Biochemist: What is the target, and where does the binder sit on it?

Structural biologist: It is a DUF1707 domain-containing protein from Micromonosporaceae, possibly just one domain of it. The site spans helices and neighbouring strands and loops rich in phenylalanine. All structures and outcomes here are computed, and none has been tested at the bench.

Biochemist: The target sequence is MNQPISDHDREQIAEQLQRACGDGRLTLEEFSIRVGAAYAAETGAELEKVTQDIAPAPIVGTSQPVERVVTVFSESKRRGRWRLRGALRTFTVFGTCELDLREALTDASVVEVTGSCWFGELKVIVPEGVEVELTGHTVFAARDLALAPVPRLPGTPAVHVKVGAWFANVSVRSRRSTTELLP

The starting design, a 65-residue minibinder, is SPEIQARVAELKNKTQALIAEIKREGKEYKRENLSPESPLGQELIEKILKIFRVSSELVKVAALQ

Predicted complex (target, then binder):
């Protein structure tokens, strides 16, 4: 329990955590925090705590991965435990689309959000410590990236938002979920 | 130039007003499950065409700055 740990031990735990996220037993935010803790652990006891209290079966969420979100004259919100395969196309026209990835379920190491936003707004919320790339061609449009100034969590997924905007706002911000994850 | 700046501001205001109108009317169109041939559907189509014209003009005029 308190023995020194190897890089192999950390890698094995990281793989276990990744499978749990893909299986729907951990959210993206929970995975990100736990994998960061695994890489920071210095003893076997610390590393063992990282895998404690993982649900033995998938928690309620969407059964089908979301691959496309189309928002026209409306508001679309993806919040809570929703599944994605790591690529998501979004198209917003005269509407507002919010994609909250903090409780999302995915086994992808890179989550890509691509598409376009016309006369509207796209908001993406990511866990704190996740690396983000925000790109896309803009015409009379705003792109805003507001990430909490916290250390990058090693081993976490990257999030790429590549969305073109025409008279629109595209924003990505990091927020901590209200759900407590690790001690 | 003050004239170009004033024209840009005017076109921005027009664009913003049209966005708001189109969003409001489009939500009603969807909620009521109307057809494009309905009076609201025809009005909405005309406003959508107008906003593309107004926003394109804004891009052209802004390029003169």

How do they meet?

Structural biologist: The binder's first helix lays Ile19, Ile22 and Lys23 against the target's Phe119, Phe73 and Phe94. Its second helix brings Ile51 and Phe52 to Phe119, and Leu58, Val59 and Ala62 to Phe140. Each round is compared with the parent sequence, the best design so far.

Biochemist: What does T15D/I51D do?

Structural biologist: It gives a predicted loss. Binder Thr15 touches target Phe167, and binder Ile51 rests against target Phe94 and Phe119. With the aspartates, the binder has no reliable placement. Burying charge against aromatic rings is probably costly, though either edit could be responsible.

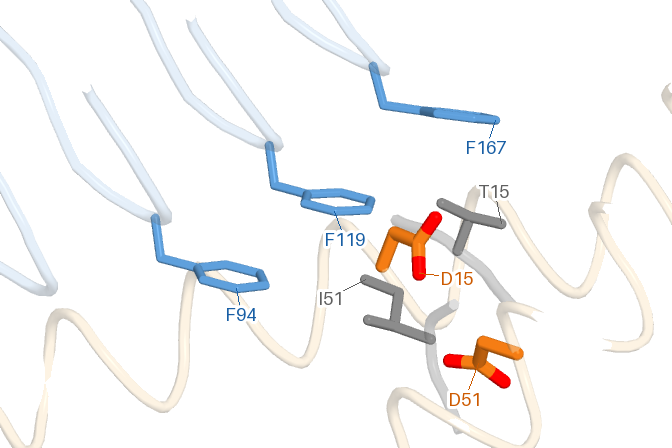
T15D/I51D overlaid on the parent's pose near target Phe94, Phe119 and Phe167, with old side chains gray, new ones orange and target residues blue. Dashes in these pictures mark polar contacts in a single prediction; the text goes by what most predictions agree on, which may be fewer bonds.

Biochemist: And I19L/I22Q?

Structural biologist: Another predicted loss. Binder Ile19 meets target Phe119, and binder Ile22 meets target Phe73 and Phe94, but the variant's position is uncertain. Leucine changes the branching, while glutamine puts an amide where hydrocarbon met the rings. The two effects cannot be separated.

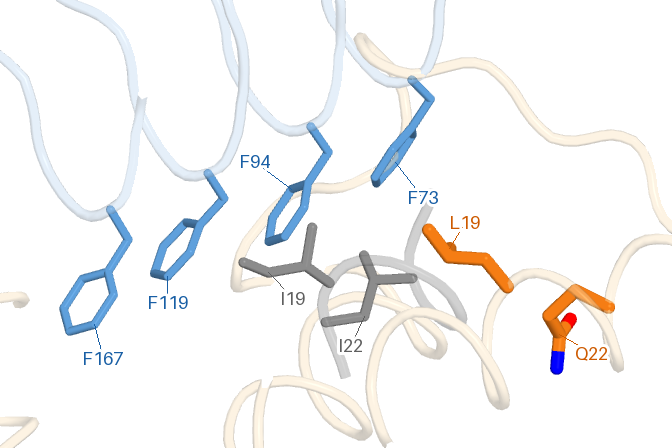
I19L/I22Q overlaid on the parent's pose, with target Phe73, Phe94, Phe119 and Phe167.

Biochemist: How about I22K/V59Q?

Structural biologist: The prediction is a loss, with no dependable binding arrangement. Lysine replaces the binder isoleucine beside target Phe73 and Phe94, and glutamine replaces the valine against target Phe140. Making these greasy contacts polar is a plausible cause.

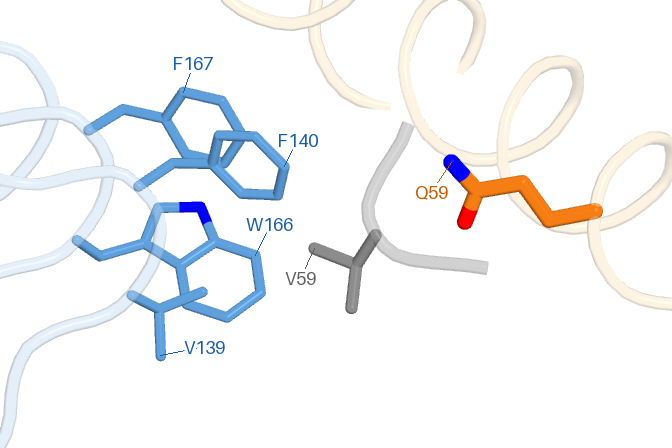
V59Q overlaid on the parent's pose, with target Val139, Phe140, Trp166 and Phe167.

Biochemist: What happens with S55W?

Structural biologist: This edit alone brings a predicted loss. The binder's small Ser55 lies against target Phe167, and with tryptophan the complex is poorly defined. I infer that there is too little room for an indole ring.

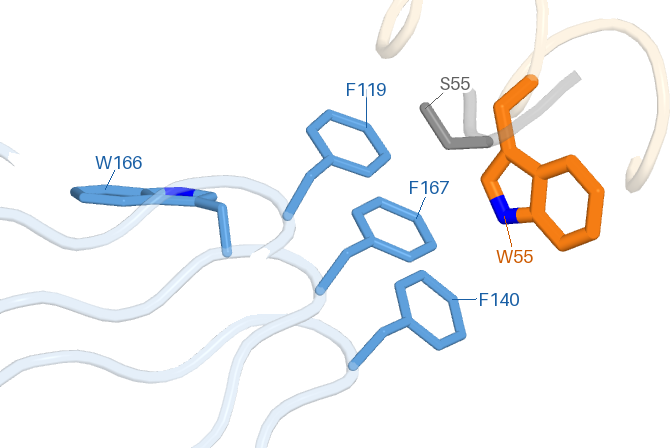
S55W with target Phe119, Phe140, Trp166 and Phe167.

Biochemist: Next is E46R/A62S.

Structural biologist: That yields a large predicted gain and becomes the parent sequence. Binder position 46 has no persistent target contact before or after, and Ser62 touches target Phe140 as alanine did. Elsewhere, binder Ile48 comes to rest on target Phe73 and Phe94, while binder Lys12 leaves Phe140. The binder may be seated better, but the edited residues' contacts do not explain the gain.

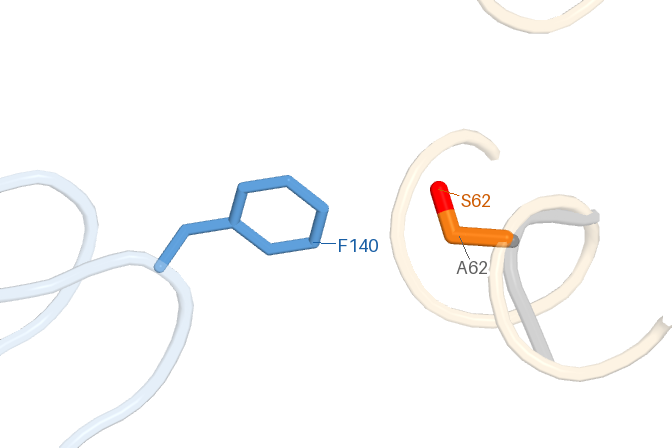
A62S beside target Phe140, with the old binder overlaid on the new pose.

Biochemist: What about F52M?

Structural biologist: A large loss is predicted. Binder Phe52, in the second helix, nestles against target Trp118 and Phe119, and with methionine no convincing pose emerges. Methionine is hydrophobic too, so the flat, rigid ring probably matters.

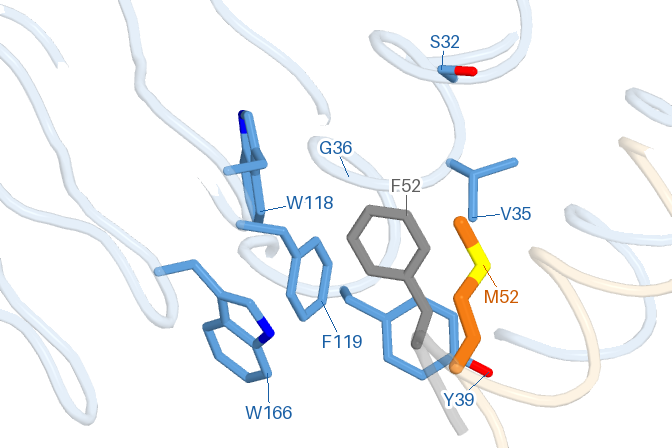
F52M overlaid on the parent's pose, with target residues including Val35, Tyr39, Trp118 and Phe119.

Biochemist: And I22W/F52K?

Structural biologist: Again a large predicted loss, with the binder's placement unresolved. Tryptophan adds bulk beside target Phe73 and Phe94, and lysine swaps the ring next to target Trp118 and Phe119 for a charge. Given F52M, losing that ring might suffice, so this says little about tryptophan.

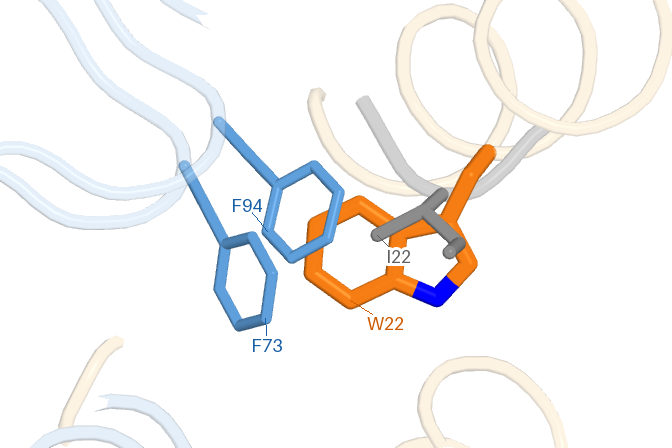
I22W overlaid on the parent's pose, with target Phe73 and Phe94.

Biochemist: How does Y29N/I48L fare?

Structural biologist: It suffers a large predicted loss. Binder Tyr29 and Ile48 both lean on target Phe73, with Ile48 also reaching Phe94, and the variant has no trustworthy pose. Asparagine removes an aromatic surface and leucine reshapes an aliphatic one; either could spoil the fit.

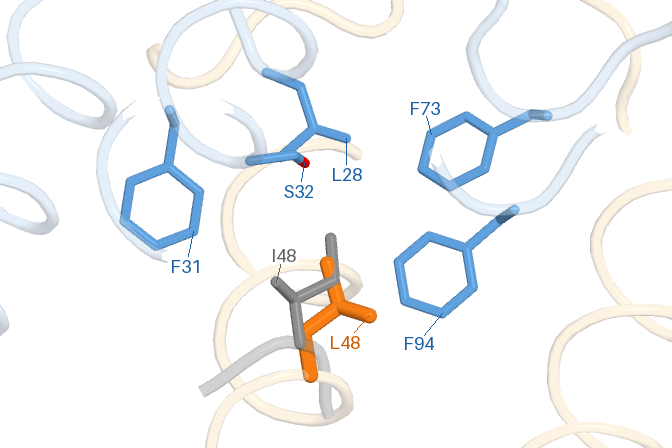
I48L overlaid on the parent's pose, with target Leu28, Phe31, Ser32, Phe73 and Phe94.

Biochemist: What does L58F do?

Structural biologist: The predicted loss is large. Binder Leu58 fits against target Phe140 and Phe167, but phenylalanine leaves the docking uncertain. The ring is probably too broad or stiff for this spot, despite its aromatic neighbours.

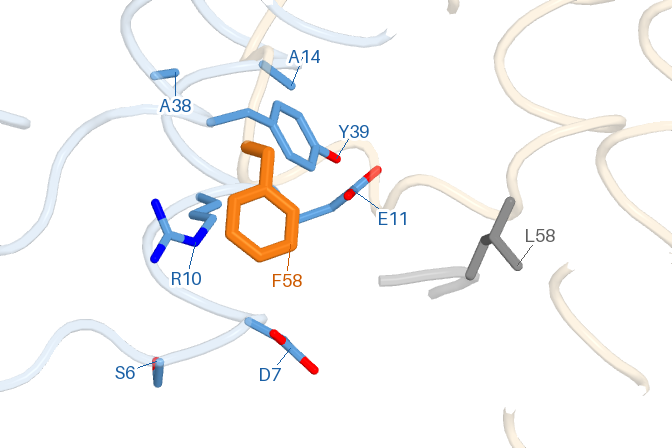
L58F overlaid on the parent's pose, with target residues including Asp7, Arg10, Glu11 and Tyr39.

Biochemist: Now I19Q/I45V.

Structural biologist: This is a predicted gain, and both edits are carried forward. Binder Gln19 keeps isoleucine's contact with target Phe119 and adds a hydrogen bond to its backbone. Binder Val45 touches target Gln18 and Phe31, where isoleucine had no lasting partner. Glu37, in the binder's loop, also gains a hydrogen bond to the backbone of target Gly24. Any of these could contribute.

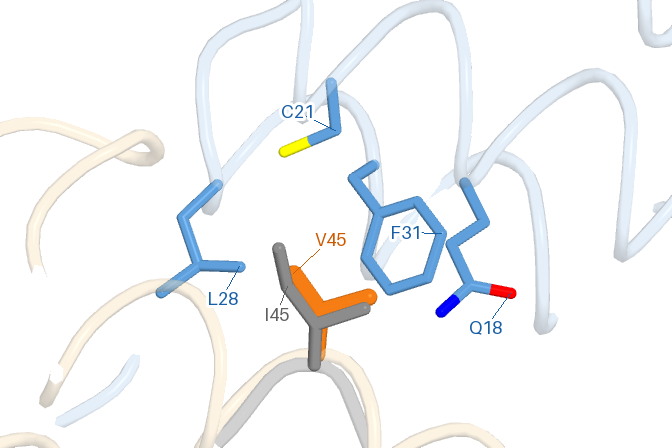
I45V with target Gln18, Cys21, Leu28 and Phe31.

Biochemist: What comes of E37N/I48W?

Structural biologist: A large predicted loss. Binder Asn37 gives up the bond to target Gly24 and only grazes Cys21 and Gly22. Binder Trp48 keeps isoleucine's partners, target Phe31, Phe73 and Phe94, and adds Ser32, Val72 and Val93. At the far end, binder Val59 loses target Phe167. The indole may wedge the surfaces out of register, or the missing bond may matter; wider contact need not mean better fit.

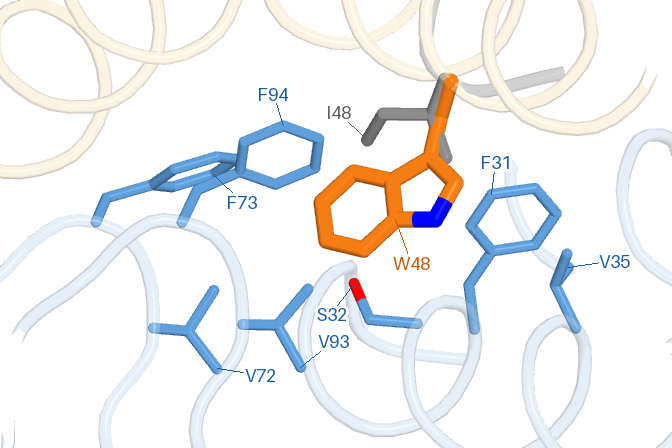
I48W with target residues including Phe31, Ser32, Val72, Phe73, Val93 and Phe94.

Biochemist: And P36F/F52L?

Structural biologist: The pair produces a predicted loss. Binder Phe52 fills a pocket lined by target Val35, Gly36, Tyr39, Trp118 and Phe119, whereas leucine merely brushes Phe119. In the binder's loop, Pro36 touches target Cys21, but phenylalanine finds no regular partner. The binder shifts, losing its Gly24 bond and its contacts with target Leu28. An underfilled pocket would fit the F52M result, though the loop edit may contribute.

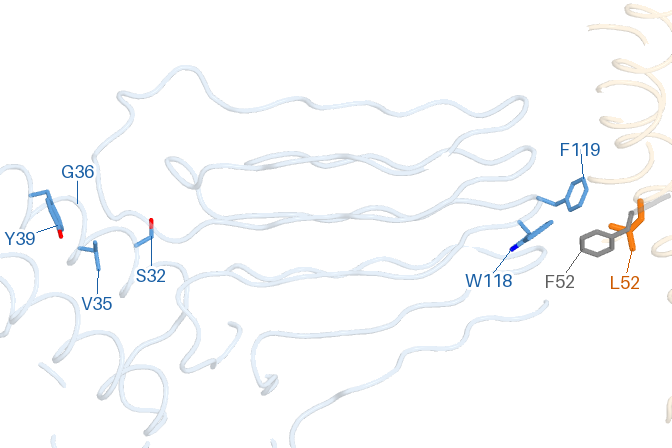
F52L with target Ser32, Val35, Gly36, Tyr39, Trp118 and Phe119.

Biochemist: What about I22F/P36R?

Structural biologist: Here the prediction shows a large loss and no clear pose. Phenylalanine may crowd target Phe73 and Phe94, where binder Ile22 fits. Arginine removes the proline touching target Cys21 and may loosen the binder's loop. Neither is tested alone.

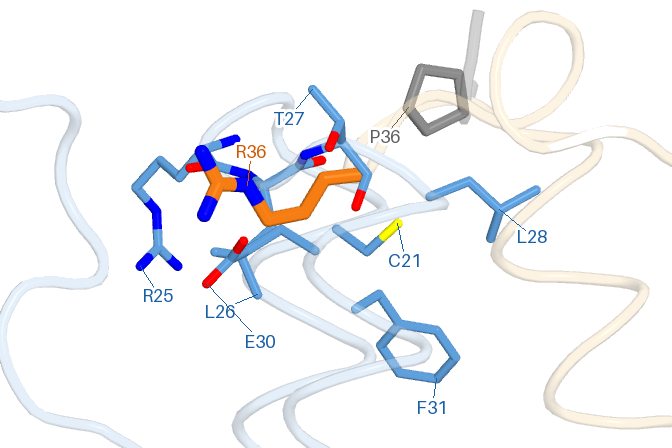
P36R overlaid on the parent's pose, with target residues including Cys21, Arg25, Leu26 and Leu28.

Biochemist: How does K30A/E37Y compare?

Structural biologist: It comes out as a predicted loss. Binder Lys30, in the first helix, lies along target Phe73 and hydrogen bonds to Ser74 and the Val72 backbone. Alanine keeps none of this, and binder Tyr37 loses the bond to target Gly24. Binder Ile22, Pro36 and Leu44 also lose contacts, suggesting that one or both polar links steady the nearby packing.

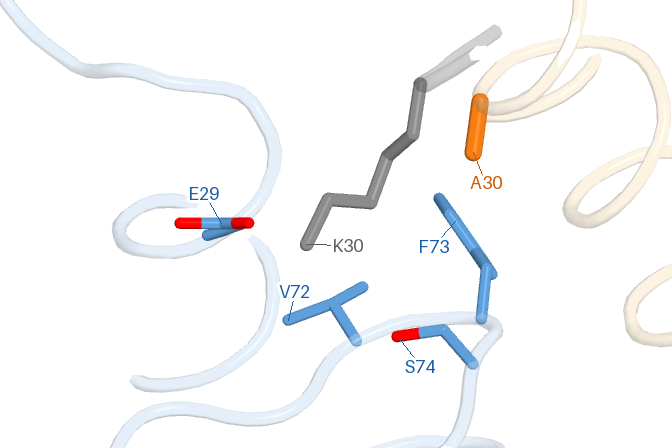
K30A with target Glu29, Val72, Phe73 and Ser74.

Biochemist: And R46M?

Structural biologist: The prediction is essentially unchanged, so arginine stays. Binder Arg46 has no consistent target partner, and methionine only skims target Gln18. The positive charge seems dispensable in this parent sequence.

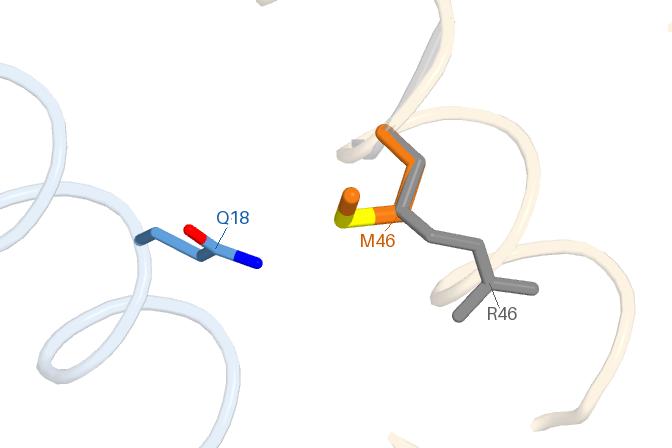
R46M beside target Gln18.

Biochemist: What does K23W/V59I do?

Structural biologist: There is no clear predicted gain or loss, and neither edit is kept. Binder Trp23 extends lysine's contact with target Phe94 to Phe73 and Gly95, while binder Lys30 loses its packing against Phe73 and rests on Ser74. Binder Ile59 meets target Val139, Phe140 and Phe167 just as valine does. The added bulk appears tolerated, unless opposing effects cancel.

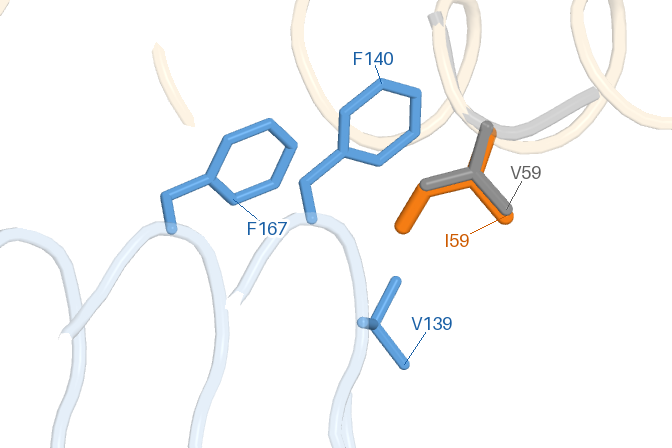
V59I with target Val139, Phe140 and Phe167.

Biochemist: And E37R?

Structural biologist: It makes a predicted gain and enters the parent sequence. The binder's loop trades glutamate's hydrogen bond to the backbone of target Gly24 for arginine's bonds to the backbones of Gly22 and Asp23. Binder Lys27 also gains a salt bridge with target Glu75. Arginine's reach and hydrogen bond donors probably suit the backbone carbonyls here; the asparagine and tyrosine variants make no such bonds.

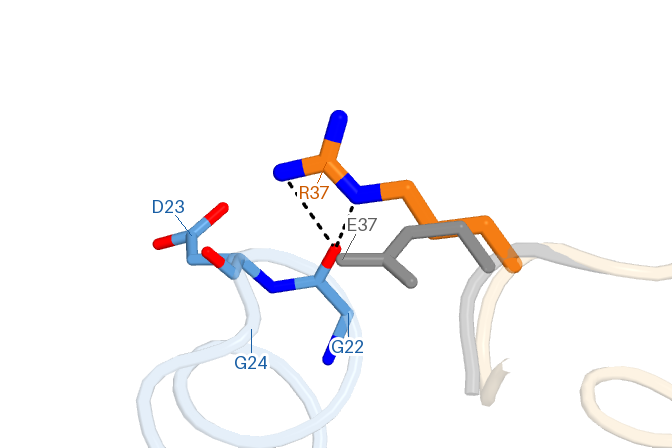
E37R with target Gly22, Asp23 and Gly24.

Biochemist: Which design is best overall?

Structural biologist: The one carrying I19Q/E37R/I45V/E46R/A62S, a large predicted gain over the start, with a confidently modelled interface. Its sequence is SPEIQARVAELKNKTQALQAEIKREGKEYKRENLSPRSPLGQELVRKILKIFRVSSELVKVSALQ

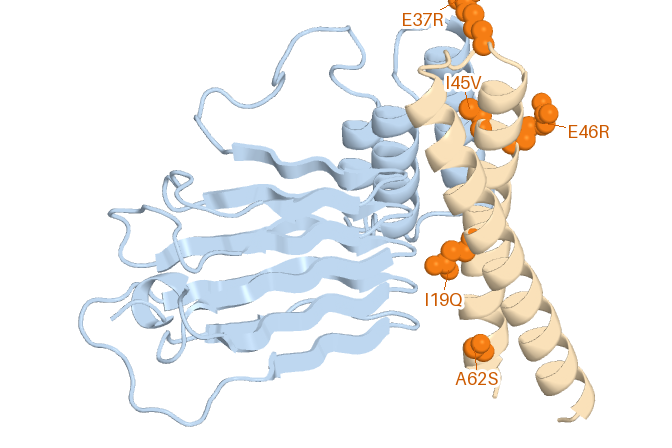
The final complex, with the target pale blue, the binder pale orange and side chains that differ from the start as orange spheres.

Biochemist: So what does this target want from a binder?

Structural biologist: The predictions favor a closely fitted hydrophobic face. Single edits make the strongest case for binder Phe52 in the pocket by target Trp118 and Phe119, Leu58 against target Phe140 and Phe167, and a small residue like serine at 55. Paired edits suggest keeping binder isoleucines at 22, 48 and 51 around target Phe94, and valine or isoleucine at 59.

Around that face, they favor polar side chains that reach the target's backbone: binder Arg37 and, less certainly, Gln19 and Lys30. The best design also keeps Pro36 in its loop, has Val45 against target Phe31 and Ser62 against target Phe140, and pairs binder Lys27, Arg53 and Lys60 with target Glu75, Glu11 and Asp7, though those salt bridges are not tested individually. They disfavor removing the binder's ring at 52, adding rings at 55 or 58 and probably 22 or 48, and burying charge among the target's phenylalanines.